# Shaping a minibinder for a ComF family protein

The target is a ComF family protein from Pseudomonadota.

Target sequence: MRRCGACLGQEVALDLSVAGVDYGFPWNELLQQFKFGGRPELAELLLDRLDAALDDARPPAPDWLLPVPLALPRLRERGYNQSWELARRMARRRGLRCDARLLLRLRDTPHQIALPAAQRASNMRGAFAVEPLRLAELRGRSVALVDDVMTTGATLRELARVLRAAGVIHVQAWIIARTPLPP

Starting binder: NSEDEEYKYTLYVRLNEKGYYAAIFNYSVTVAMSKEFYKTLEEALKELLKLAKKVDPELAKKAEEILKKYSIEELEEIVEEDEDLRLPILVP

Modelled complex:
């Protein structure tokens, strides 16, 4: 079981994370086909690895499985949100609730009104939000975030911060692949 | 650097099956939201500007300056394509 630890002077974001595999051969090839090859059906194969890791780690069951939101340019390029394909199938496997629209990505979209490129935010603060009409559905609940690849974990940590601000009491991450080491 | 200006607010209008609604985020936190759904984008934008004025008169001023650069048809096109309209505002 992996934990985003509580350190003195550091903001605690994720309570834990579970990764199915380390990013590398052969999983990197399968993940690329899943992301770019128009092969969303590969989700089941990838999820078999994550399921095995979850069975071993036995994390607390979340109230919600929520996909990491894909930026709109990537969604148009790929035709689907990879994390949603993983989340909806995993939710079915484990009898959990999921939703593709509870988490919003607010920034880094090509159709934002009136952002000069030079004024775009350089950090992730304010990049995400909870759908305003549905805040009450998350208050006092637990969430597992689903993503295909975790590199530094910065996106997952910011999403966890956003969810906690909305009243979520436990945030974990379920990811297919983690990169083995920071550069 | 806490001294730099940031995109602190995002003004938001979304179209769903019930109609258009408006909200304002302070970073990731909802600080204002319309009480109703509106049949037209124009109505939702009027509500958005009213909400913005209550949050911060400077926010409303900047939003209005940006919005008047576009026709309502142009803004409707964005909402139809993206399902929402987002207006990040740079403030100190």
């Amino acid at each position: 079981m992996r934990r985003c630890g509580a350190c003195l002077g550091q903001e605690v974001a994720l309570d834990l994370s579970v990764a199915g595999v380390d990013y590398g051969f052969p999983w990197n090839e399968l993940l690329q086909q899943f992301k770019f090859g128009g092969r969303p059906e590969l989700a089941e194969l990838l999820l078999d690895r994550l399921d095995a890791a979850l069975d071993d780690a036995r994390p607390p069951a979340p109230d919600w499985l929520l996909p990491v939101p894909l930026a709109l340019p990537r969604l148009r390029e790929r035709g689907y949100n990879q994390s949603w394909e993983l989340a909806r199938r995993m939710a079915r496997r484990r009898g959990l609730r999921c939703d593709a629209r509870l988490l919003l990505r607010l920034r880094d979209t090509p159709h934002q009104i009136a952002l000069p490129a030079a004024q775009r935010a350089s950090n992730m603060r304010g990049a995400f939000a909870v759908e305003p009409l549905r805040l009450a559905e998350l208050r006092g609940r637990s969430v597992a975030l689903v993503d295909d690849v975790m590199t530094t974990g910065a996106t997952l940590r910011e999403l966890a911060r956003v969810l906690r601000a909305a009243g979520v009491i436990h945030v974990q991450a379920w990811i297919i692949a983690r990169t083995p080491l920071p550069p | 650097n806490s001294e730099d200006e940031e995109y602190k607010y995002t003004l938001y209008v979304r179209l769903n099956e019930k109609g258009y609604y408006a909200a304002i985020f302070n970073y990731s936190v909802t600080v204002a939201m319309s009480k109703e759904f509106y049949k037209t984008l124009e109505e939702a934008l009027k509500e958005l500007l009213k909400l913005a004025k209550k949050v911060d008169p400077e926010l409303a001023k900047k939003a209005e300056e940006i919005l008047k650069k576009y026709s309502i048809e142009e803004l409707e096109e964005i909402v139809e394509e993206d399902e929402d309209l987002r207006l990040p505002i740079l403030v100190p």

Every structure and every effect on binding described here is computed by a predictive model, not measured.

## Step 1

What comes of tryptophan in place of the binder's Tyr12, a strand residue against target Leu104, and isoleucine in place of Val91, which has no steady target contact?

The design is predicted to bind better and becomes the baseline. Trp12 keeps Leu104 and also reaches target Pro132. Its larger ring probably buries more nonpolar surface, though Ile91 may contribute.

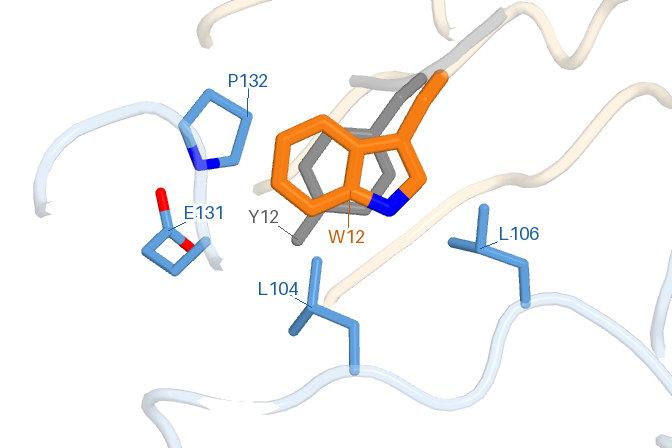
Tryptophan (orange) in place of Tyr12 (gray), with target Leu104, Leu106, Glu131 and Pro132 (blue). Dashes in these pictures mark polar contacts in a single prediction; the text goes by what most predictions agree on, which may be fewer bonds.

## Step 2

The binder's Glu5 backbone hydrogen-bonds to target Gln119, while Arg86 meets target Arg105, Leu106 and Thr109. How do isoleucine in place of Glu5 and tyrosine in place of Arg86 fare?

Predicted binding is about the same, so the baseline stays. Tyr86 gains target His111, Gln112 and Ile113 but loses Thr109, and Ile5 has no steady partner. The exchanges may cancel.

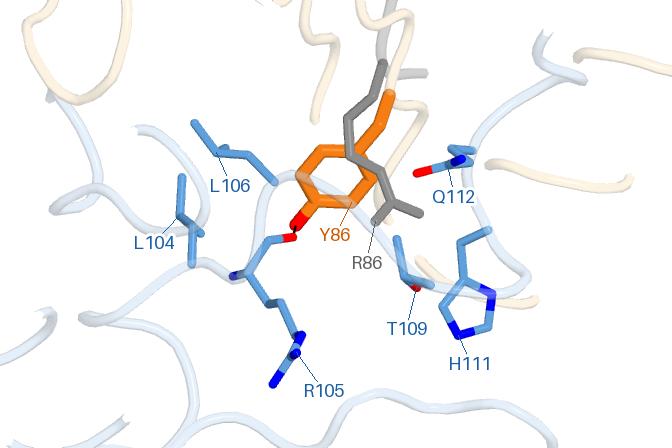
Tyrosine in place of Arg86, near target Arg105, Leu106, His111 and Gln112.

## Step 3

What about histidine in place of Tyr27, against target Arg125 and Gly126, leucine in place of Val29, grazing target Ala165, and asparagine in place of Leu87, against target Ile113?

This design is predicted to bind worse and is dropped. The binder shifts, His27 keeps only Arg125, and Asn87 trades Ile113 for target His111. Lost nonpolar packing is a plausible cause.

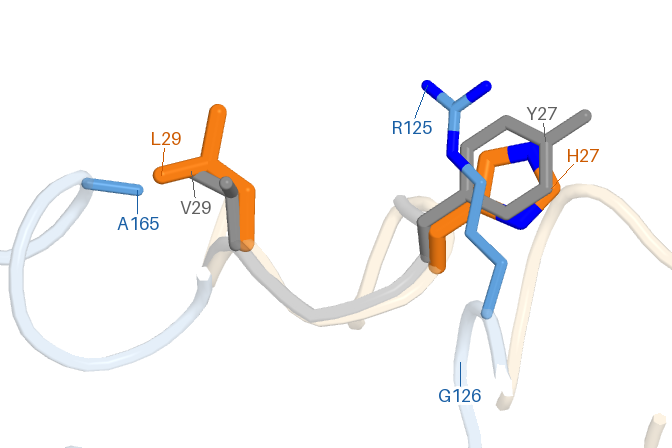
Histidine in place of Tyr27 and leucine in place of Val29, near target Arg125, Gly126 and Ala165.

## Step 4

The binder's Thr10 and Phe25 share target Leu106, Phe25 also covers target Ala129 and Pro132, and Asp82 bonds with target Arg76 and His111. What follows from valine in place of Thr10, tyrosine in place of Phe25 and glutamine in place of Asp82?

The result is far less likely to bind, by the model, and is discarded. It cannot be placed reliably on the target, so no contacts reveal which substitution matters.

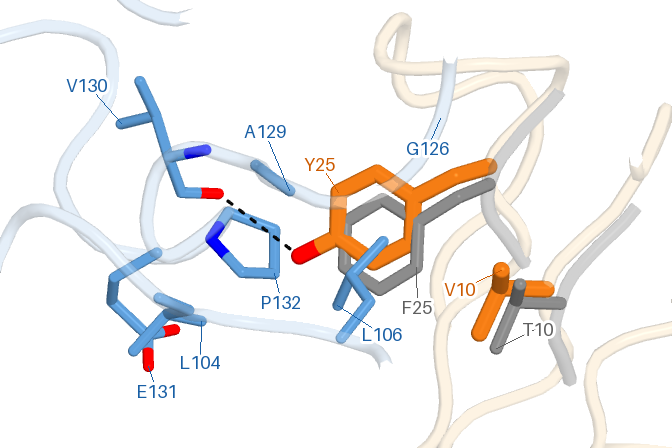
Tyrosine in place of Phe25 and valine in place of Thr10, near target Leu106, Ala129 and Pro132.

## Step 5

How does tyrosine in place of Arg86, beside target Leu106 and Thr109, combine with lysine in place of Met33, which covers target Pro132 and Leu133?

Expected affinity hardly moves, and neither is kept. Tyr86 forms backbone bonds with target His111 and Ile113. Lys33 hydrogen-bonds to Pro132's backbone and still touches Leu133, its long carbon chain perhaps standing in for methionine.

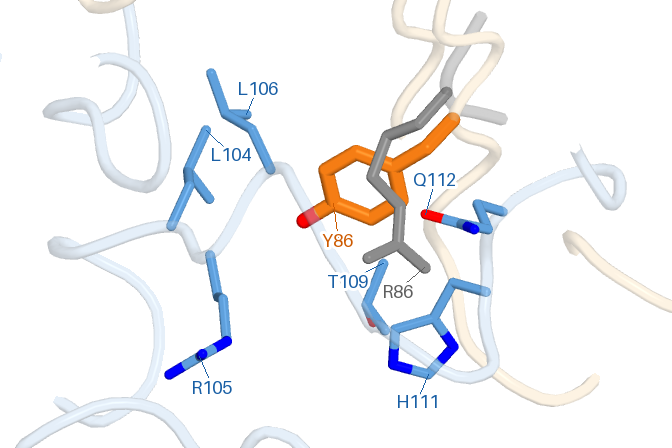
Tyrosine in place of Arg86, near target Leu106, Thr109, His111 and Gln112.

## Step 6

What happens with leucine in place of Phe25, over target Leu106, Ala129 and Pro132, and tyrosine in place of Phe37, a loop residue against target Leu133?

By the model, the design is much less likely to bind, and it is rejected. No dependable arrangement emerges. Leucine may underfill the patch, or tyrosine's hydroxyl may suit its nonpolar neighbor poorly.

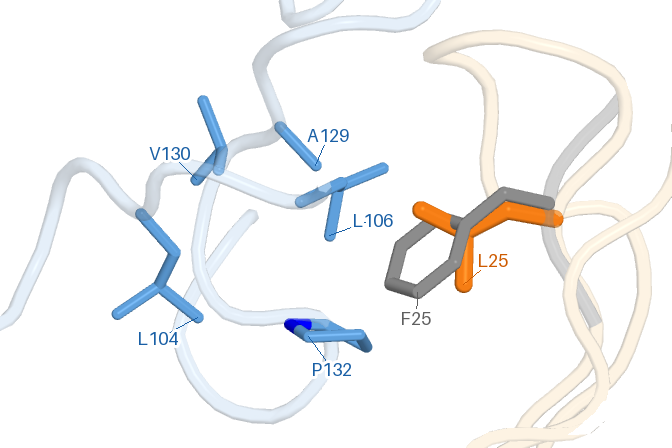
Leucine in place of Phe25, near target Leu106, Ala129 and Pro132.

## Step 7

The binder's Arg14 forms a salt bridge with target Glu131 but lies near positive target Arg101, which pairs with the binder's Glu83. What do phenylalanine in place of Arg14 and glutamine in place of Glu83 do?

They are expected to reduce affinity sharply and are dropped. Both new side chains merely graze the target, and binder Tyr21 loses its hydrogen bond to Glu131. Dismantling this polar network probably outweighs any relief from repulsion.

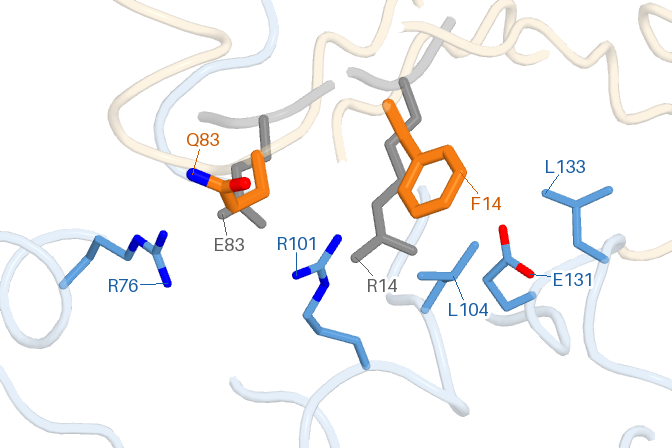
Phenylalanine in place of Arg14 and glutamine in place of Glu83, near target Arg101 and Glu131.

## Step 8

And glycine in place of Arg14, target Glu131's partner, with tyrosine in place of Phe25, over target Leu106, Ala129 and Pro132?

The binder is predicted to bind more weakly, so the baseline stands. Tyr25 keeps the ring's contacts and hydrogen-bonds to target Val130's backbone, so tyrosine can apparently fit. Gly14 is the likelier liability: it forfeits the salt bridge, and glycine tends to destabilize strands.

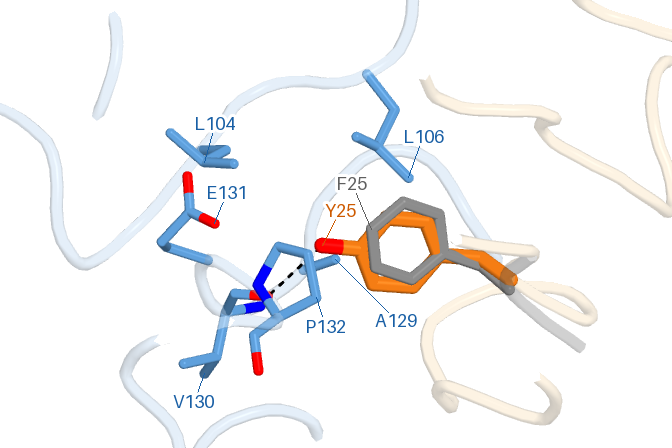
Tyrosine in place of Phe25, near target Leu106, Ala129, Val130 and Pro132.

## Step 9

The binder's loop residue Ser28 hydrogen-bonds to target Phe128's backbone and touches target Val162. What results from valine in place of Ser28, plus leucine in place of Tyr70, which rests on target Ile113?

The design is predicted to bind far worse and is set aside. The binder shifts, with Val28 against target Arg161, Val162 and Ala165, and Leu70 on target Leu115. Valine lacks serine's hydroxyl and Leu70 leaves Ile113, so either may remove an anchor.

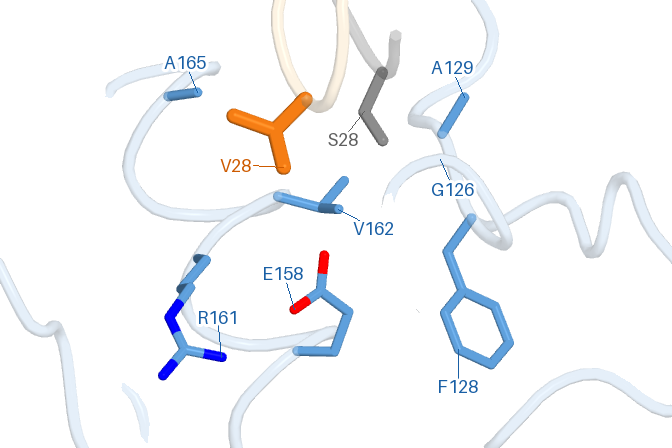
Valine in place of Ser28, near target Phe128, Arg161, Val162 and Ala165.

## Step 10

What is the effect of glutamine in place of Glu5, whose backbone bonds to target Gln119, and histidine in place of Asn26, a strand residue without a steady target partner?

The pair is expected to enhance affinity and joins the baseline. Neither new residue touches the target consistently, so the contacts leave this gain unexplained.

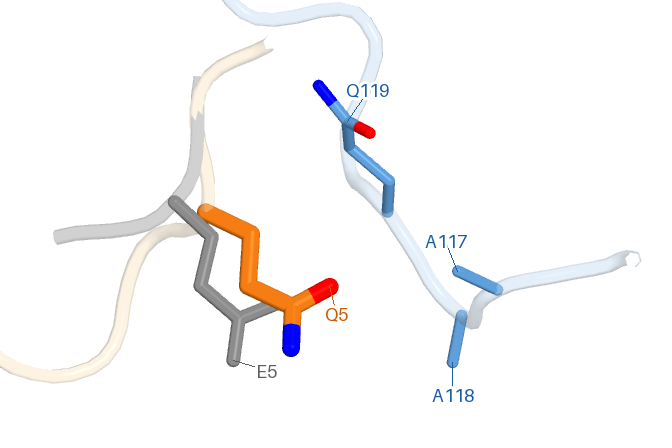
Glutamine in place of Glu5, near target Ala117, Ala118 and Gln119.

## Step 11

The binder's loop residues Gln5 and Asp84 lack steady target contacts. What about aspartate in place of Gln5 and methionine in place of Asp84?

Predicted affinity is essentially unchanged, and the baseline remains. Asp5 stays free and Met84 only brushes target Leu104, probably burying too little to matter.

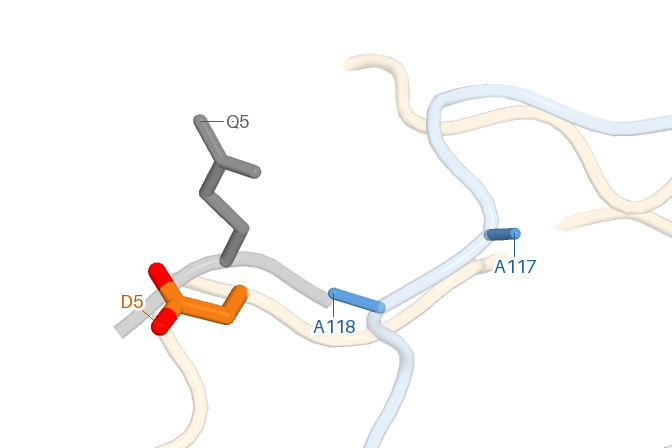
Aspartate in place of Gln5, near target Ala117 and Ala118.

## Step 12

How does the binder respond to methionine in place of Asp4, which grazes target Arg120, and methionine in place of Lys69, a helix residue without a steady target contact?

It is predicted to bind far more weakly, and both are discarded. Neither methionine engages the target. Binder Ile78 loses target His111, but that hardly explains so large a drop.

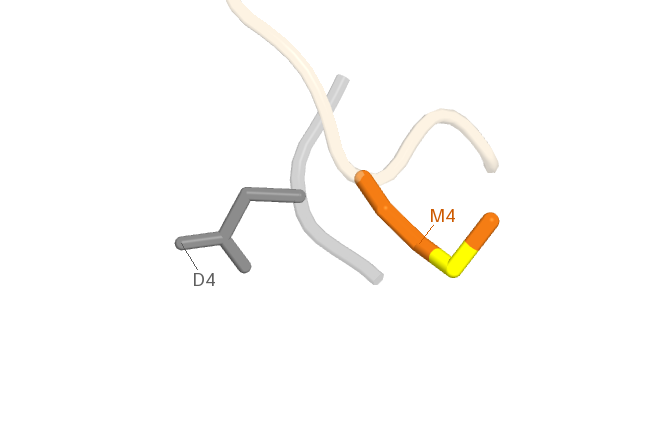
Methionine in place of Asp4, with the old binder overlaid on the new pose.

## Step 13

What comes of tyrosine in place of Trp12, which spans target Leu104 and Pro132, alongside tyrosine in place of Arg86, which meets target Leu106, Thr109 and Ile113?

The combination is expected to reduce affinity and is not kept. Tyr12 retains both partners and bonds to target Glu131, while Tyr86 adds target His111 and Gln112. These contacts do not explain the decline, but earlier Tyr86 designs were neutral, which points toward losing tryptophan's broader ring.

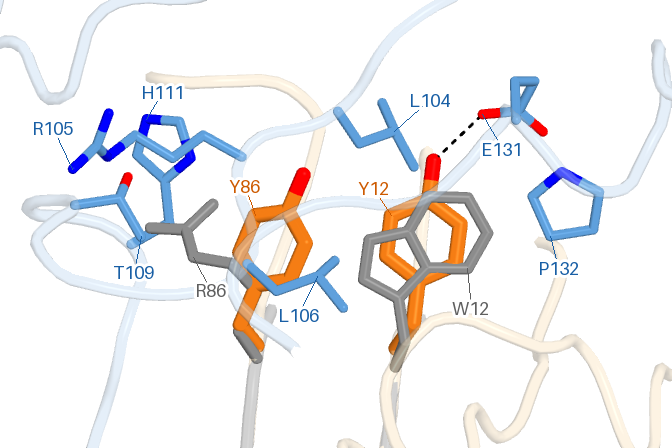
Tyrosines in place of Arg86 and Trp12, near target Leu104, Thr109, Glu131 and Pro132.

## Step 14

What follows from aspartate in place of Ser28, bonded to target Phe128's backbone, and isoleucine in place of Pro88, a strand residue against target Gln112?

Predicted to bind much worse, this design is dropped. Ile88 gains backbone bonding with target Ile113, but Asp28 loses the Phe128 bond and approaches negative target Glu158. That loss and the repulsion probably dominate.

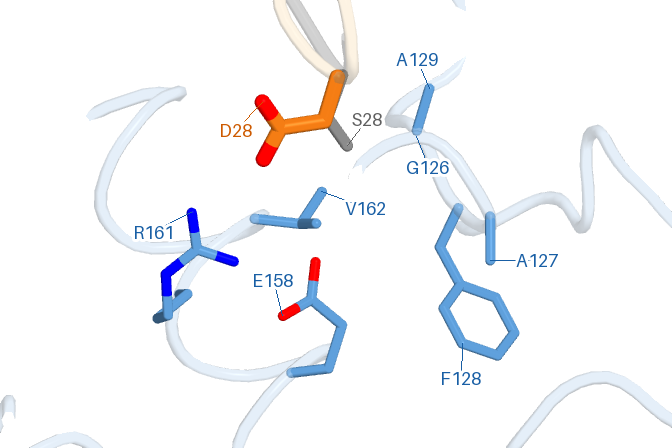
Aspartate in place of Ser28, near target Phe128, Glu158 and Val162.

## Step 15

What about tryptophan in place of Asp4, near target Arg120, leucine in place of Tyr21, which meets target Glu131 and Leu133, and valine in place of Ser28, target Phe128's partner?

The model finds this design far less likely to bind, so the baseline holds. Its position on the target is uncertain. Removing the hydrogen-bonding hydroxyls of Tyr21 and Ser28 may be responsible, though Trp4 cannot be excluded.

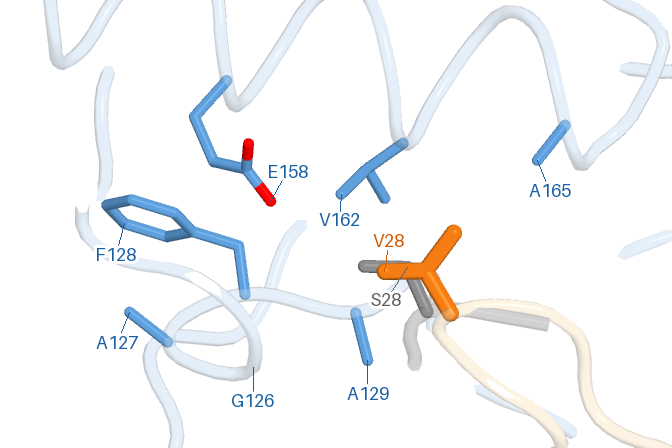
Valine in place of Ser28, near target Phe128, Val162 and Ala165.

## Step 16

How do methionine in place of Leu75, a helix residue brushing target Ile113, and glutamine in place of Glu83, salt-bridged to target Arg101, fare together?

The design is predicted to bind about as well, and neither is adopted. Met75 settles against Ile113, and Gln83 hydrogen-bonds to Arg101. Glu83's charge thus seems dispensable, suggesting that losing Arg14 matters more in step 7.

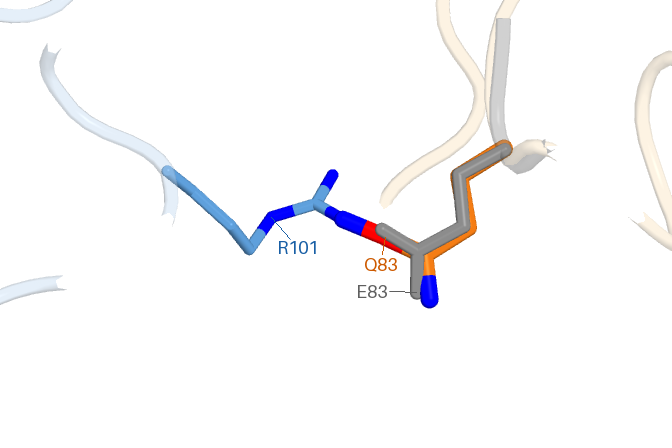
Glutamine in place of Glu83, near target Arg101.

## Step 17

The binder's Met33 covers target Pro132 and Leu133, Arg86 meets target Leu106, Thr109 and Ile113, and Pro88 touches target Gln112. What happens with leucine in place of Met33, methionine in place of Arg86 and isoleucine in place of Pro88?

The binder is predicted to bind more tightly, and all three are kept. Leu33 preserves its contacts, Met86 moves to target His111, and Ile88 reaches Leu106 while pairing with the backbone of His111 and Ile113. Unlike proline, isoleucine can donate a backbone hydrogen bond, which may improve strand pairing, though no substitution is isolated here.

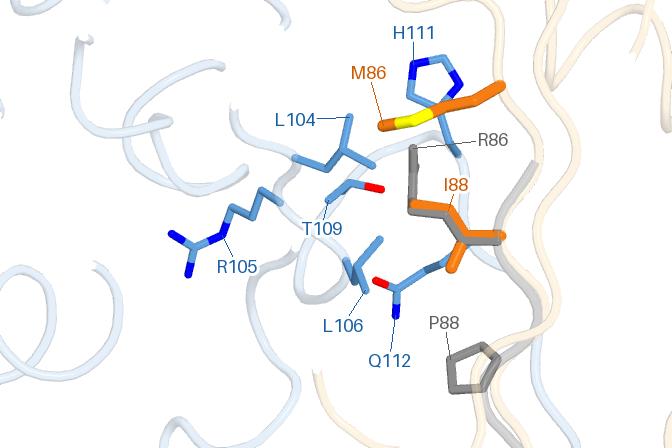
Isoleucine in place of Pro88 and methionine in place of Arg86, near target Leu106, His111 and Gln112, with the old binder overlaid on the new pose.

## What the predictions favor

The best design carries Gln5, Trp12, His26, Leu33, Met86, Ile88 and Ile91, and is predicted to bind far better than the start.

Final binder: NSEDQEYKYTLWVRLNEKGYYAAIFHYSVTVALSKEFYKTLEEALKELLKLAKKVDPELAKKAEEILKKYSIEELEEIVEEDEDLMLIILIP

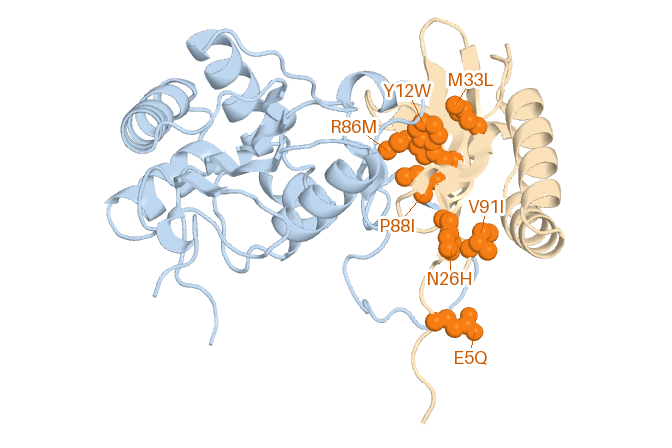
The final complex, with the target pale blue, the binder pale orange and substituted side chains as orange spheres.

The predictions favor nonpolar cover over target Leu104, Leu106, Pro132 and Leu133, supplied by the binder's aromatic Trp12, Phe25 and Phe37 and aliphatic Leu33. Along target His111 to Ile113, they favor a hydrophobic binder strand at positions 86 to 90 with its backbone free to pair, and Tyr70 against Ile113.

They also favor specific polar partners: positive Arg14 and the Tyr21 hydroxyl for target Glu131, and small, neutral Ser28 for target Phe128's backbone. They disfavor designs with valine or aspartate at binder position 28, leucine at 25, asparagine at 87, methionines at 4 and 69, or no arginine at 14. Because substitutions always come in groups here, each preference remains an inference.